Interviewer: The surface in question belongs to the phosphocarrier protein HPr, where a nanobody covers a patch of helices and neighboring loops.

The target sequence is: MLEESVTIINKLGLHARAAGKLVETTSRFSCDVTIEKDGRNVDGKSIMAMMMLAAGKGTDITIKTNGEDEEDAIKAIIALINERFGEDE

The starting nanobody sequence is: QVQLVESGGGMVQPGGSLRLSCAASGFTFDDTLFSWVRRAPGKGPEWVSTIIEDGDFTSYADSVKGRFTISRDNAKNTLYLQMNSLKPEDTALYYCATFSMEGSVVSVHWGQGTQVTVSS

This is the structural model for those sequences.
Amino acid sequence: MLEESVTIINKLGLHARAAGKLVETTSRFSCDVTIEKDGRNVDGKSIMAMMMLAAGKGTDITIKTNGEDEEDAIKAIIALINERFGEDE
Amino acid sequence: QVQLVESGGGMVQPGGSLRLSCAASGFTFDDTLFSWVRRAPGKGPEWVSTIIEDGDFTSYADSVKGRFTISRDNAKNTLYLQMNSLKPEDTALYYCATFSMEGSVVSVHWGQGTQVTVSS
Repeated sequence: MLEESVTIINKLGLHARAAGKLVETTSRFSCDVTIEKDGRNVDGKSIMAMMMLAAGKGTDITIKTNGEDEEDAIKAIIALINERFGEDE
Repeated sequence: QVQLVESGGGMVQPGGSLRLSCAASGFTFDDTLFSWVRRAPGKGPEWVSTIIEDGDFTSYADSVKGRFTISRDNAKNTLYLQMNSLKPEDTALYYCATFSMEGSVVSVHWGQGTQVTVSS
């Protein structure tokens, strides 16, 4: 199991399009993906759960991956977040 | 104001098909997502399917994968759920819902639902 904390840095935060890209990314991997915010752990492959986190710009979240492809998964997720989900700002 | 109106429900035999519609008004489709959620008798809400505003990403609950297809027609502001190979366990009140985020606030709007009953 791998665990990494990251800050949401895009202007709109984990809004509908960003949440969709996140779930598209996490769903490519067979490992378990869990996102923690404020002590709550939610399914990283559920778009409804991602939206309901309400993770705006500046929010710290923790990415947890557990499975055969856990290292590739966590790297992909972190890269997506750090590139602002592909948004210009 | 935001309105969501579902239609297309009815009674069908196992193995049958139905197409649900959800007419949406009172908001822009930009930066929103739509979901179908169902509530079987005596049970809580169960997520069925989600589509993002432009249709590039769709997602389905395992229980409906391969049988249900979500789609949308932006010119008509209408969301669809094509349901094939229906089973008795698909019997439920089906709601469409829209989710949007403004700042750190998530807004959720629901329709009144359309009943789907699958029985022989």

What kind of evidence are we discussing?

Designer: Every structure and outcome here is computed, and none is measured. Residues are numbered sequentially along each chain, without an antibody numbering scheme. Each mutant is made from the best design so far and compared with it.

Interviewer: Up, down, or flat: how does S100→T, in the binder's CDR3 loop, affect binding?

Designer: Down, in the prediction. Neither the starting design nor this threonine mutant has a reliable placement on the target, so contacts cannot explain the difference.

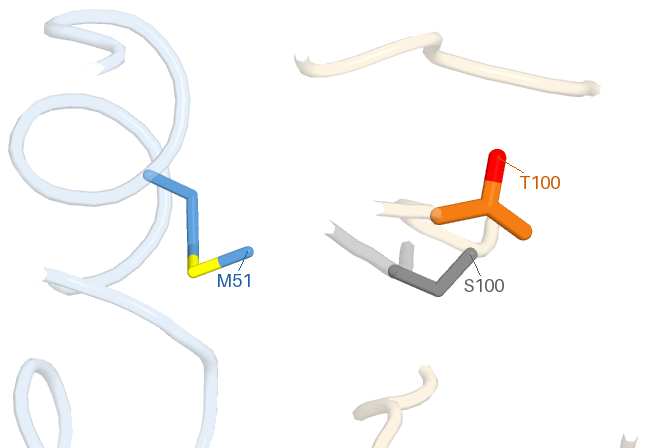
S100→T near target M51, with the old side chain gray, the new one orange and target residues blue. Here and below, any dashes link polar atoms that lie close in one sampled model; the text counts only contacts that most of the models share.

Interviewer: Could F57→Y, in CDR2, weaken the interaction?

Designer: Yes, it is predicted to. Tyrosine adds a hydroxyl to the ring, but the binding geometry is uncertain with either residue, so I can't say what that group meets.

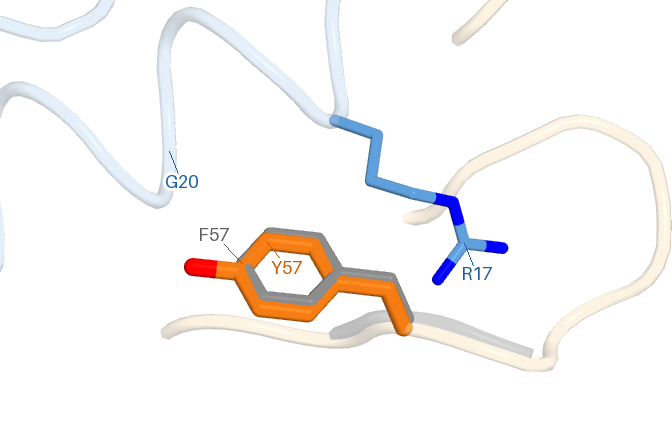
F57→Y near target R17 and G20, with the old binder laid onto the new pose.

Interviewer: Is binding lower or higher after T32→R, in CDR1?

Designer: Lower, as modelled. A small polar side chain becomes long and positively charged, with no dependable pose before or after to suggest a cause.

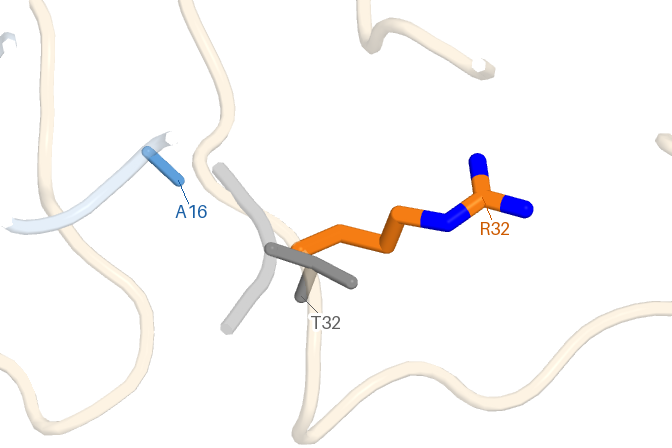
T32→R beside target A16.

Interviewer: Does F57→N send binding up, down, or leave it flat?

Designer: Predicted binding goes down. A small amide replaces the aromatic ring, and the placement remains unresolved. Phenylalanine stays, having outperformed both tyrosine and asparagine.

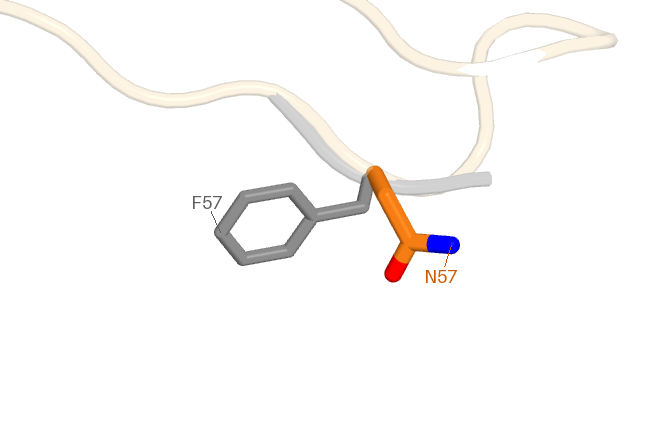
F57→N, with the old binder overlaid on the new pose and no target residue close enough to draw.

Interviewer: Could D31→L, in CDR1, weaken the interaction?

Designer: Yes, that is the expectation. It exchanges a carboxylate for a hydrophobic group, though neither version docks convincingly enough to interpret.

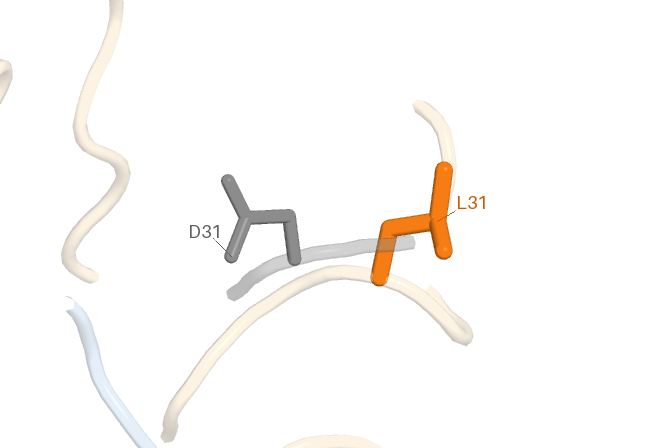
D31→L, with the old binder superimposed on the new pose and no target residue near enough to show.

Interviewer: Is binding lower or higher with I52→S, in CDR2?

Designer: Lower, by prediction. Serine removes hydrophobic bulk, but there are still no trustworthy contacts to compare. The starting sequence remains the best design so far.

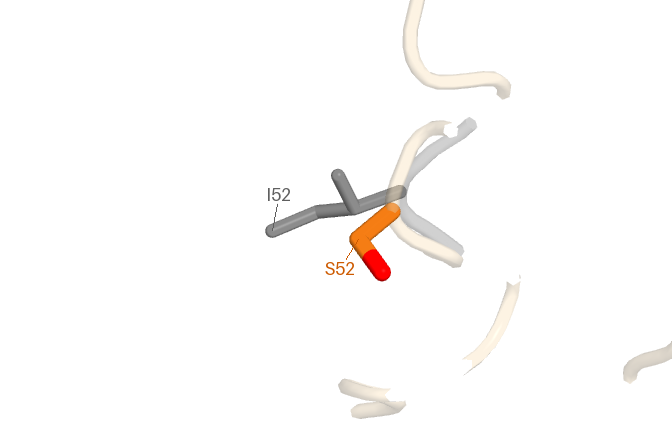
I52→S, with the old binder laid onto the new pose and no target residue within drawing range.

Interviewer: Up, down, or flat for E53→D, also in CDR2?

Designer: Up, in the prediction. The binder now takes a well-defined position, with its D53 forming a salt bridge to target R17. Both acids carry the same charge, so the shorter aspartate probably places it better. This mutation is carried forward.

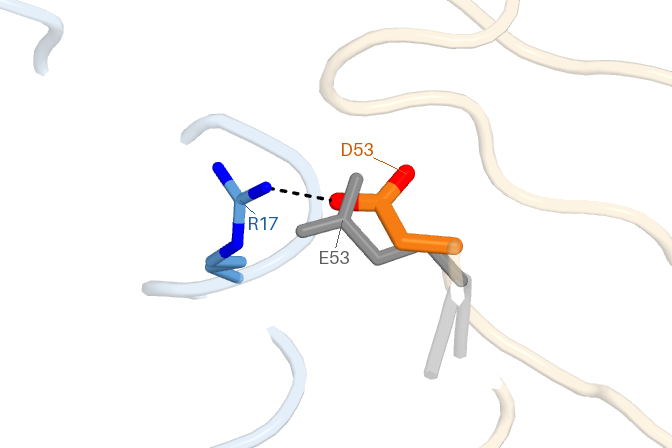
E53→D beside target R17.

Interviewer: Could S35→D, in CDR1, weaken the interaction?

Designer: Yes, modelled binding weakens. The serine just grazes target M48, and with aspartate the pose becomes uncertain. A charge may be costly beside that hydrophobic methionine.

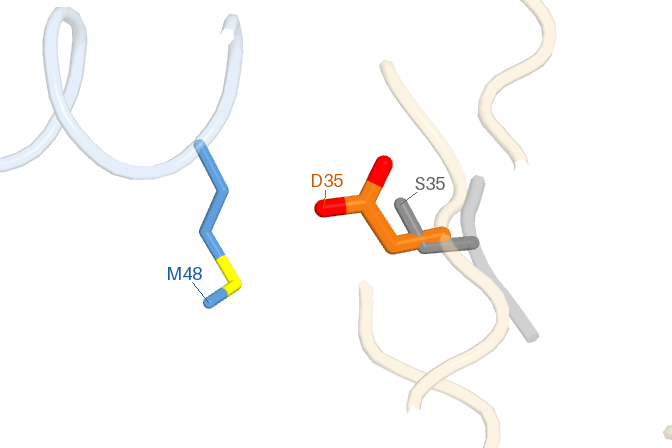
S35→D beside target M48.

Interviewer: Is binding lower or higher after V106→F, in CDR3?

Designer: Much lower, as computed. Valine rests against target M52 and A54, whereas the phenylalanine mutant has no reliable placement. The ring may be too large for the space.

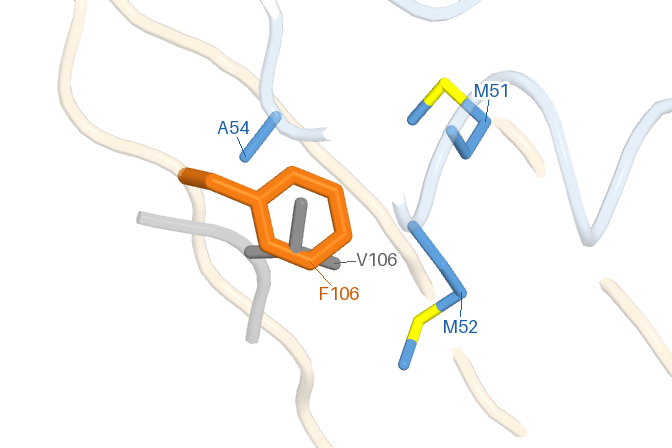
V106→F with target M51, M52 and A54.

Interviewer: How does S100→K affect binding: up, down, or flat?

Designer: Predicted binding goes up, and lysine joins D53 in the best design so far. Like serine, it only brushes target M51, so the contacts don't explain the gain.

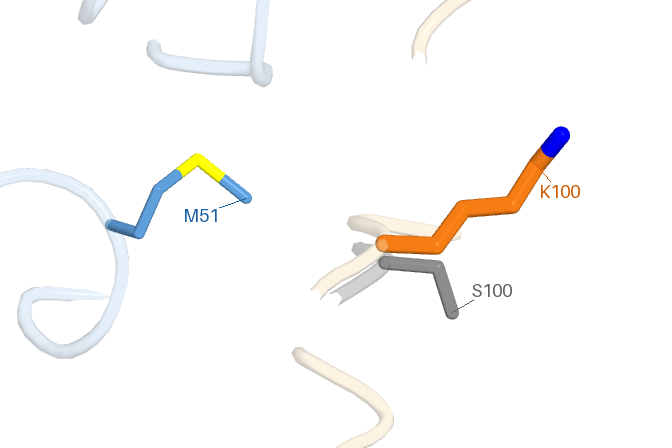
S100→K beside target M51.

Interviewer: Could the reversal D53→E weaken the interaction now?

Designer: Yes, it is expected to. The salt bridge to target R17 disappears, and glutamate finds no steady partner. Binder W47 also loses its packing against target I47, as does binder V108 against target M52. The acid's length seems to affect how the whole nanobody sits.

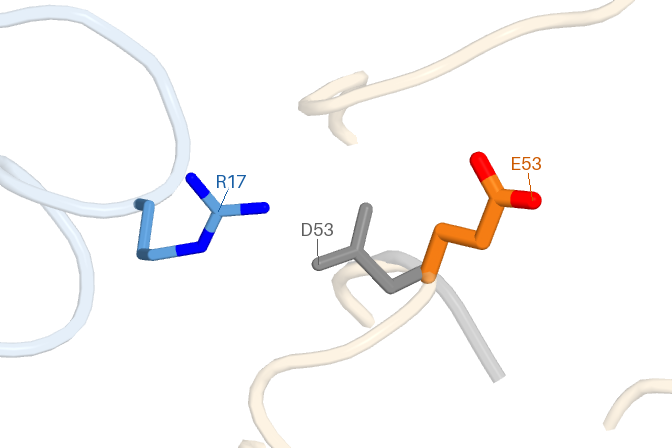
D53→E beside target R17.

Interviewer: Is binding lower or higher after M101→H, in CDR3?

Designer: Lower, as modelled. Methionine lies against target L14, H15, A54 and A55, and histidine keeps all but A55. Elsewhere, binder D31 loses its hydrogen bond to the backbone of target R17, and binder V37 and W47 lose packing against target M48 and I47, respectively. A rigid, polar ring may fit these loops less well.

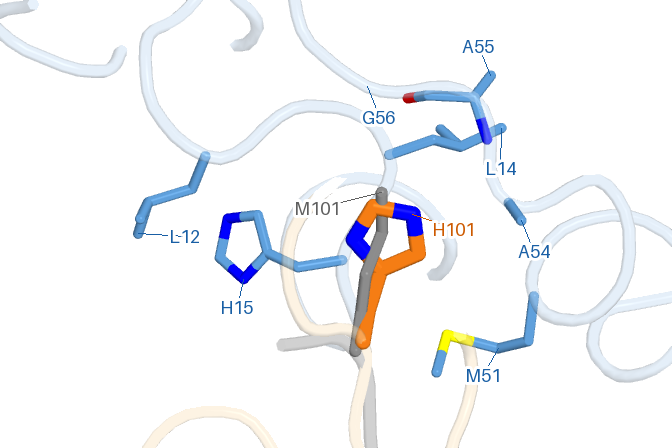
M101→H among target L12, L14, H15, M51, A54, A55 and G56.

Interviewer: Up, down, or flat for V106→A?

Designer: Sharply down, in the prediction. Valine sits against target A54 in this design, and trimming it to alanine leaves the pose uncertain. Since phenylalanine also fares badly, the position appears to need an intermediate size.

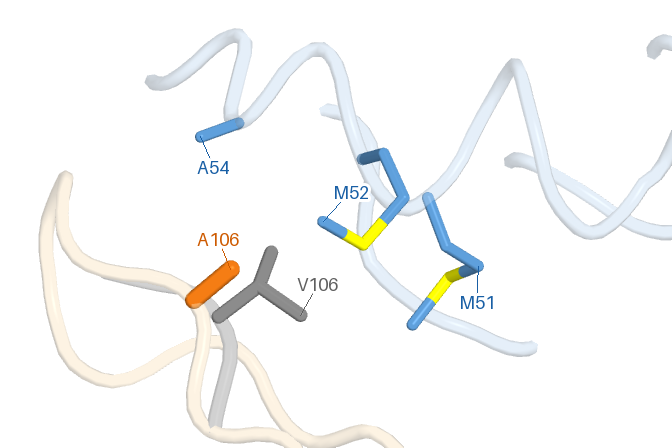
V106→A with target M51, M52 and A54.

Interviewer: Could S104→V, in CDR3, weaken the interaction?

Designer: Yes, and the predicted loss is large. Serine makes only glancing contact with target A54 and G56, yet the valine mutant has no dependable pose. Its branched, nonpolar side chain might crowd this spot or change the binder loop's shape.

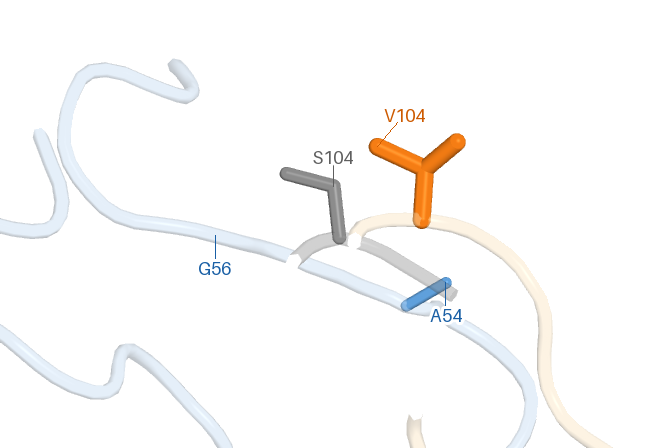
S104→V near target A54 and G56.

Interviewer: Is binding lower or higher with D31→F?

Designer: Far lower, as computed. The aspartate lies against target H15 and hydrogen-bonds both to it and to the backbone of target R17. Phenylalanine's side chain cannot make those bonds, which plausibly explains why the mutant's placement becomes unreliable.

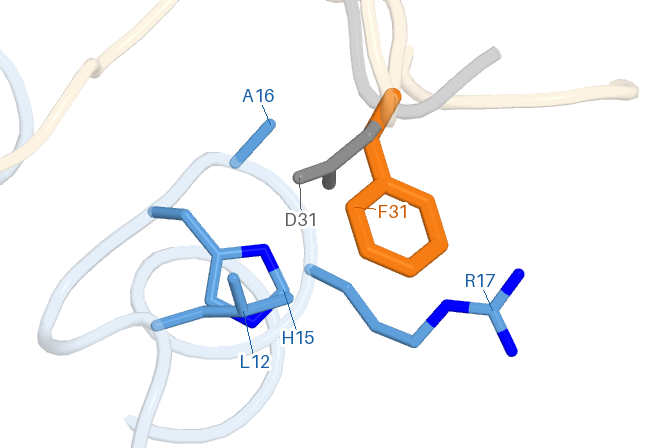
D31→F with target L12, H15, A16 and R17.

Interviewer: Does M101→L move binding up, down, or leave it flat?

Designer: Strongly up, by prediction, so leucine is carried forward. It keeps the packing against target L14, H15 and A54 but gives up A55. Binder V37 and V108 also lose their packing against target M48 and M52, respectively, so added contacts are not the explanation. Histidine reaches the same partners and does worse, which suggests that leucine's compact, nonpolar shape is what suits this site.

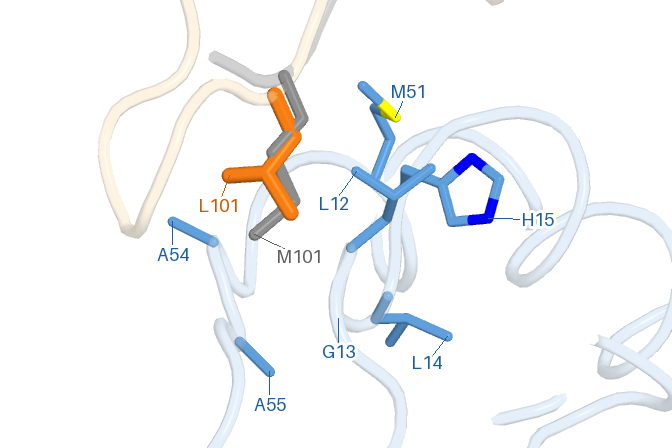
M101→L among target L12, G13, L14, H15, M51, A54 and A55.

Interviewer: Could T32→V weaken the interaction?

Designer: Unlikely; it is predicted to strengthen it, and valine enters the best design so far. Both residues only skim target A16, so the contacts offer no clear reason. Replacing a hydroxyl with a methyl at similar size may suit the local environment.

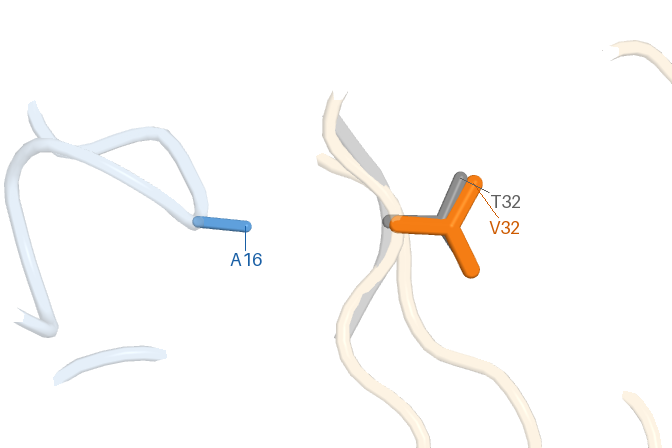
T32→V beside target A16.

Interviewer: Is binding lower or higher after L33→S, in CDR1?

Designer: Much lower, as modelled. Leucine nestles against target I47, M48 and M51, while serine scarcely reaches target A16 and M51. Binder I52 also loses its packing against target I47, although binder V108 regains target M52. The likely cost is leaving a hydrophobic patch poorly covered.

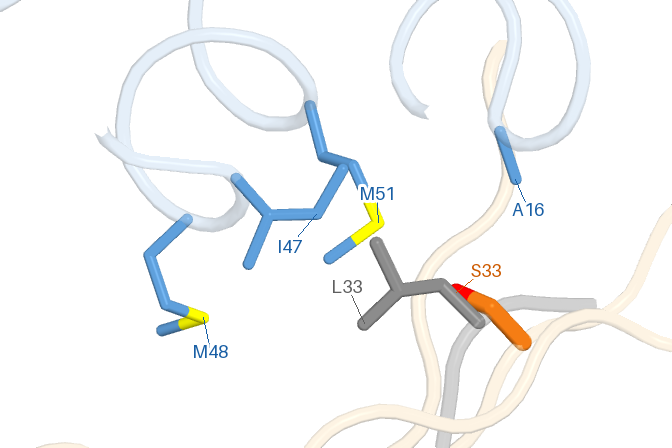
L33→S with target A16, I47, M48 and M51.

Interviewer: Up, down, or flat for S104→G?

Designer: Down, in the prediction. The light contact with target A54 remains, but the one with target G56 goes. Glycine may make the loop too flexible. With valine also unfavorable, a small polar side chain seems to fit best, and serine stays.

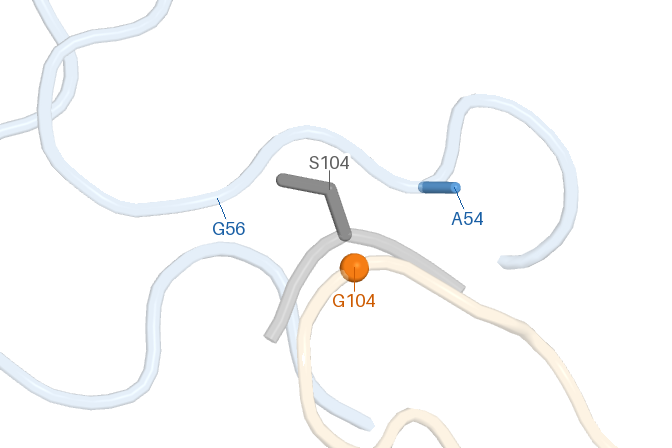
S104→G near target A54 and G56.

Interviewer: Which design comes out best overall?

Designer: The one carrying T32→V + E53→D + S100→K + M101→L. Its predicted binding is far better than that of the starting design, and its interface is modelled with confidence.

Its sequence is: QVQLVESGGGMVQPGGSLRLSCAASGFTFDDVLFSWVRRAPGKGPEWVSTIIDDGDFTSYADSVKGRFTISRDNAKNTLYLQMNSLKPEDTALYYCATFKLEGSVVSVHWGQGTQVTVSS

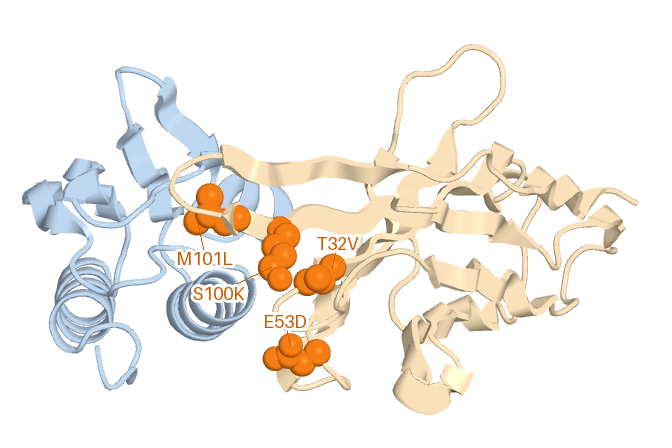
The whole final complex, with the target pale blue, the binder pale orange and side chains that differ from the start as orange spheres.

Interviewer: What does this target want from a binder?

Designer: The predictions favor short acidic side chains around target H15 and R17. Binder D30 and D53 form salt bridges with that arginine, while binder D31 hydrogen-bonds to the histidine and to the backbone of target A16 and R17. Reach appears to matter along with charge, since aspartate beats glutamate at binder position 53 in both comparisons.

Next to this, they favor hydrophobic cover for target I47, M48, M51 and M52, supplied by binder L33, W47, I52 and F99, with help from T50. Binder F57 extends the cover to target G20, V23 and E24. Against the target's loops, they favor medium-sized aliphatic residues: binder L101 on target L14, H15 and A54, and binder V106 on target A54 and nearby M52. The roles of binder D30, W47, T50 and F99 rest on modelled contacts alone, as no mutant probes them. Binder V32 and K100 are preferred despite having little contact.

Interviewer: And what should a design avoid?

Designer: On the binder, the predictions disfavor hydrophobic replacements for D31, serine in place of L33 or I52, an acid at 35, and tyrosine or asparagine at 57. They also go against arginine at 32, threonine at 100 and histidine at 101. At 104 and 106, both the larger and the smaller replacement lose ground, so the predictions favor keeping serine and valine there.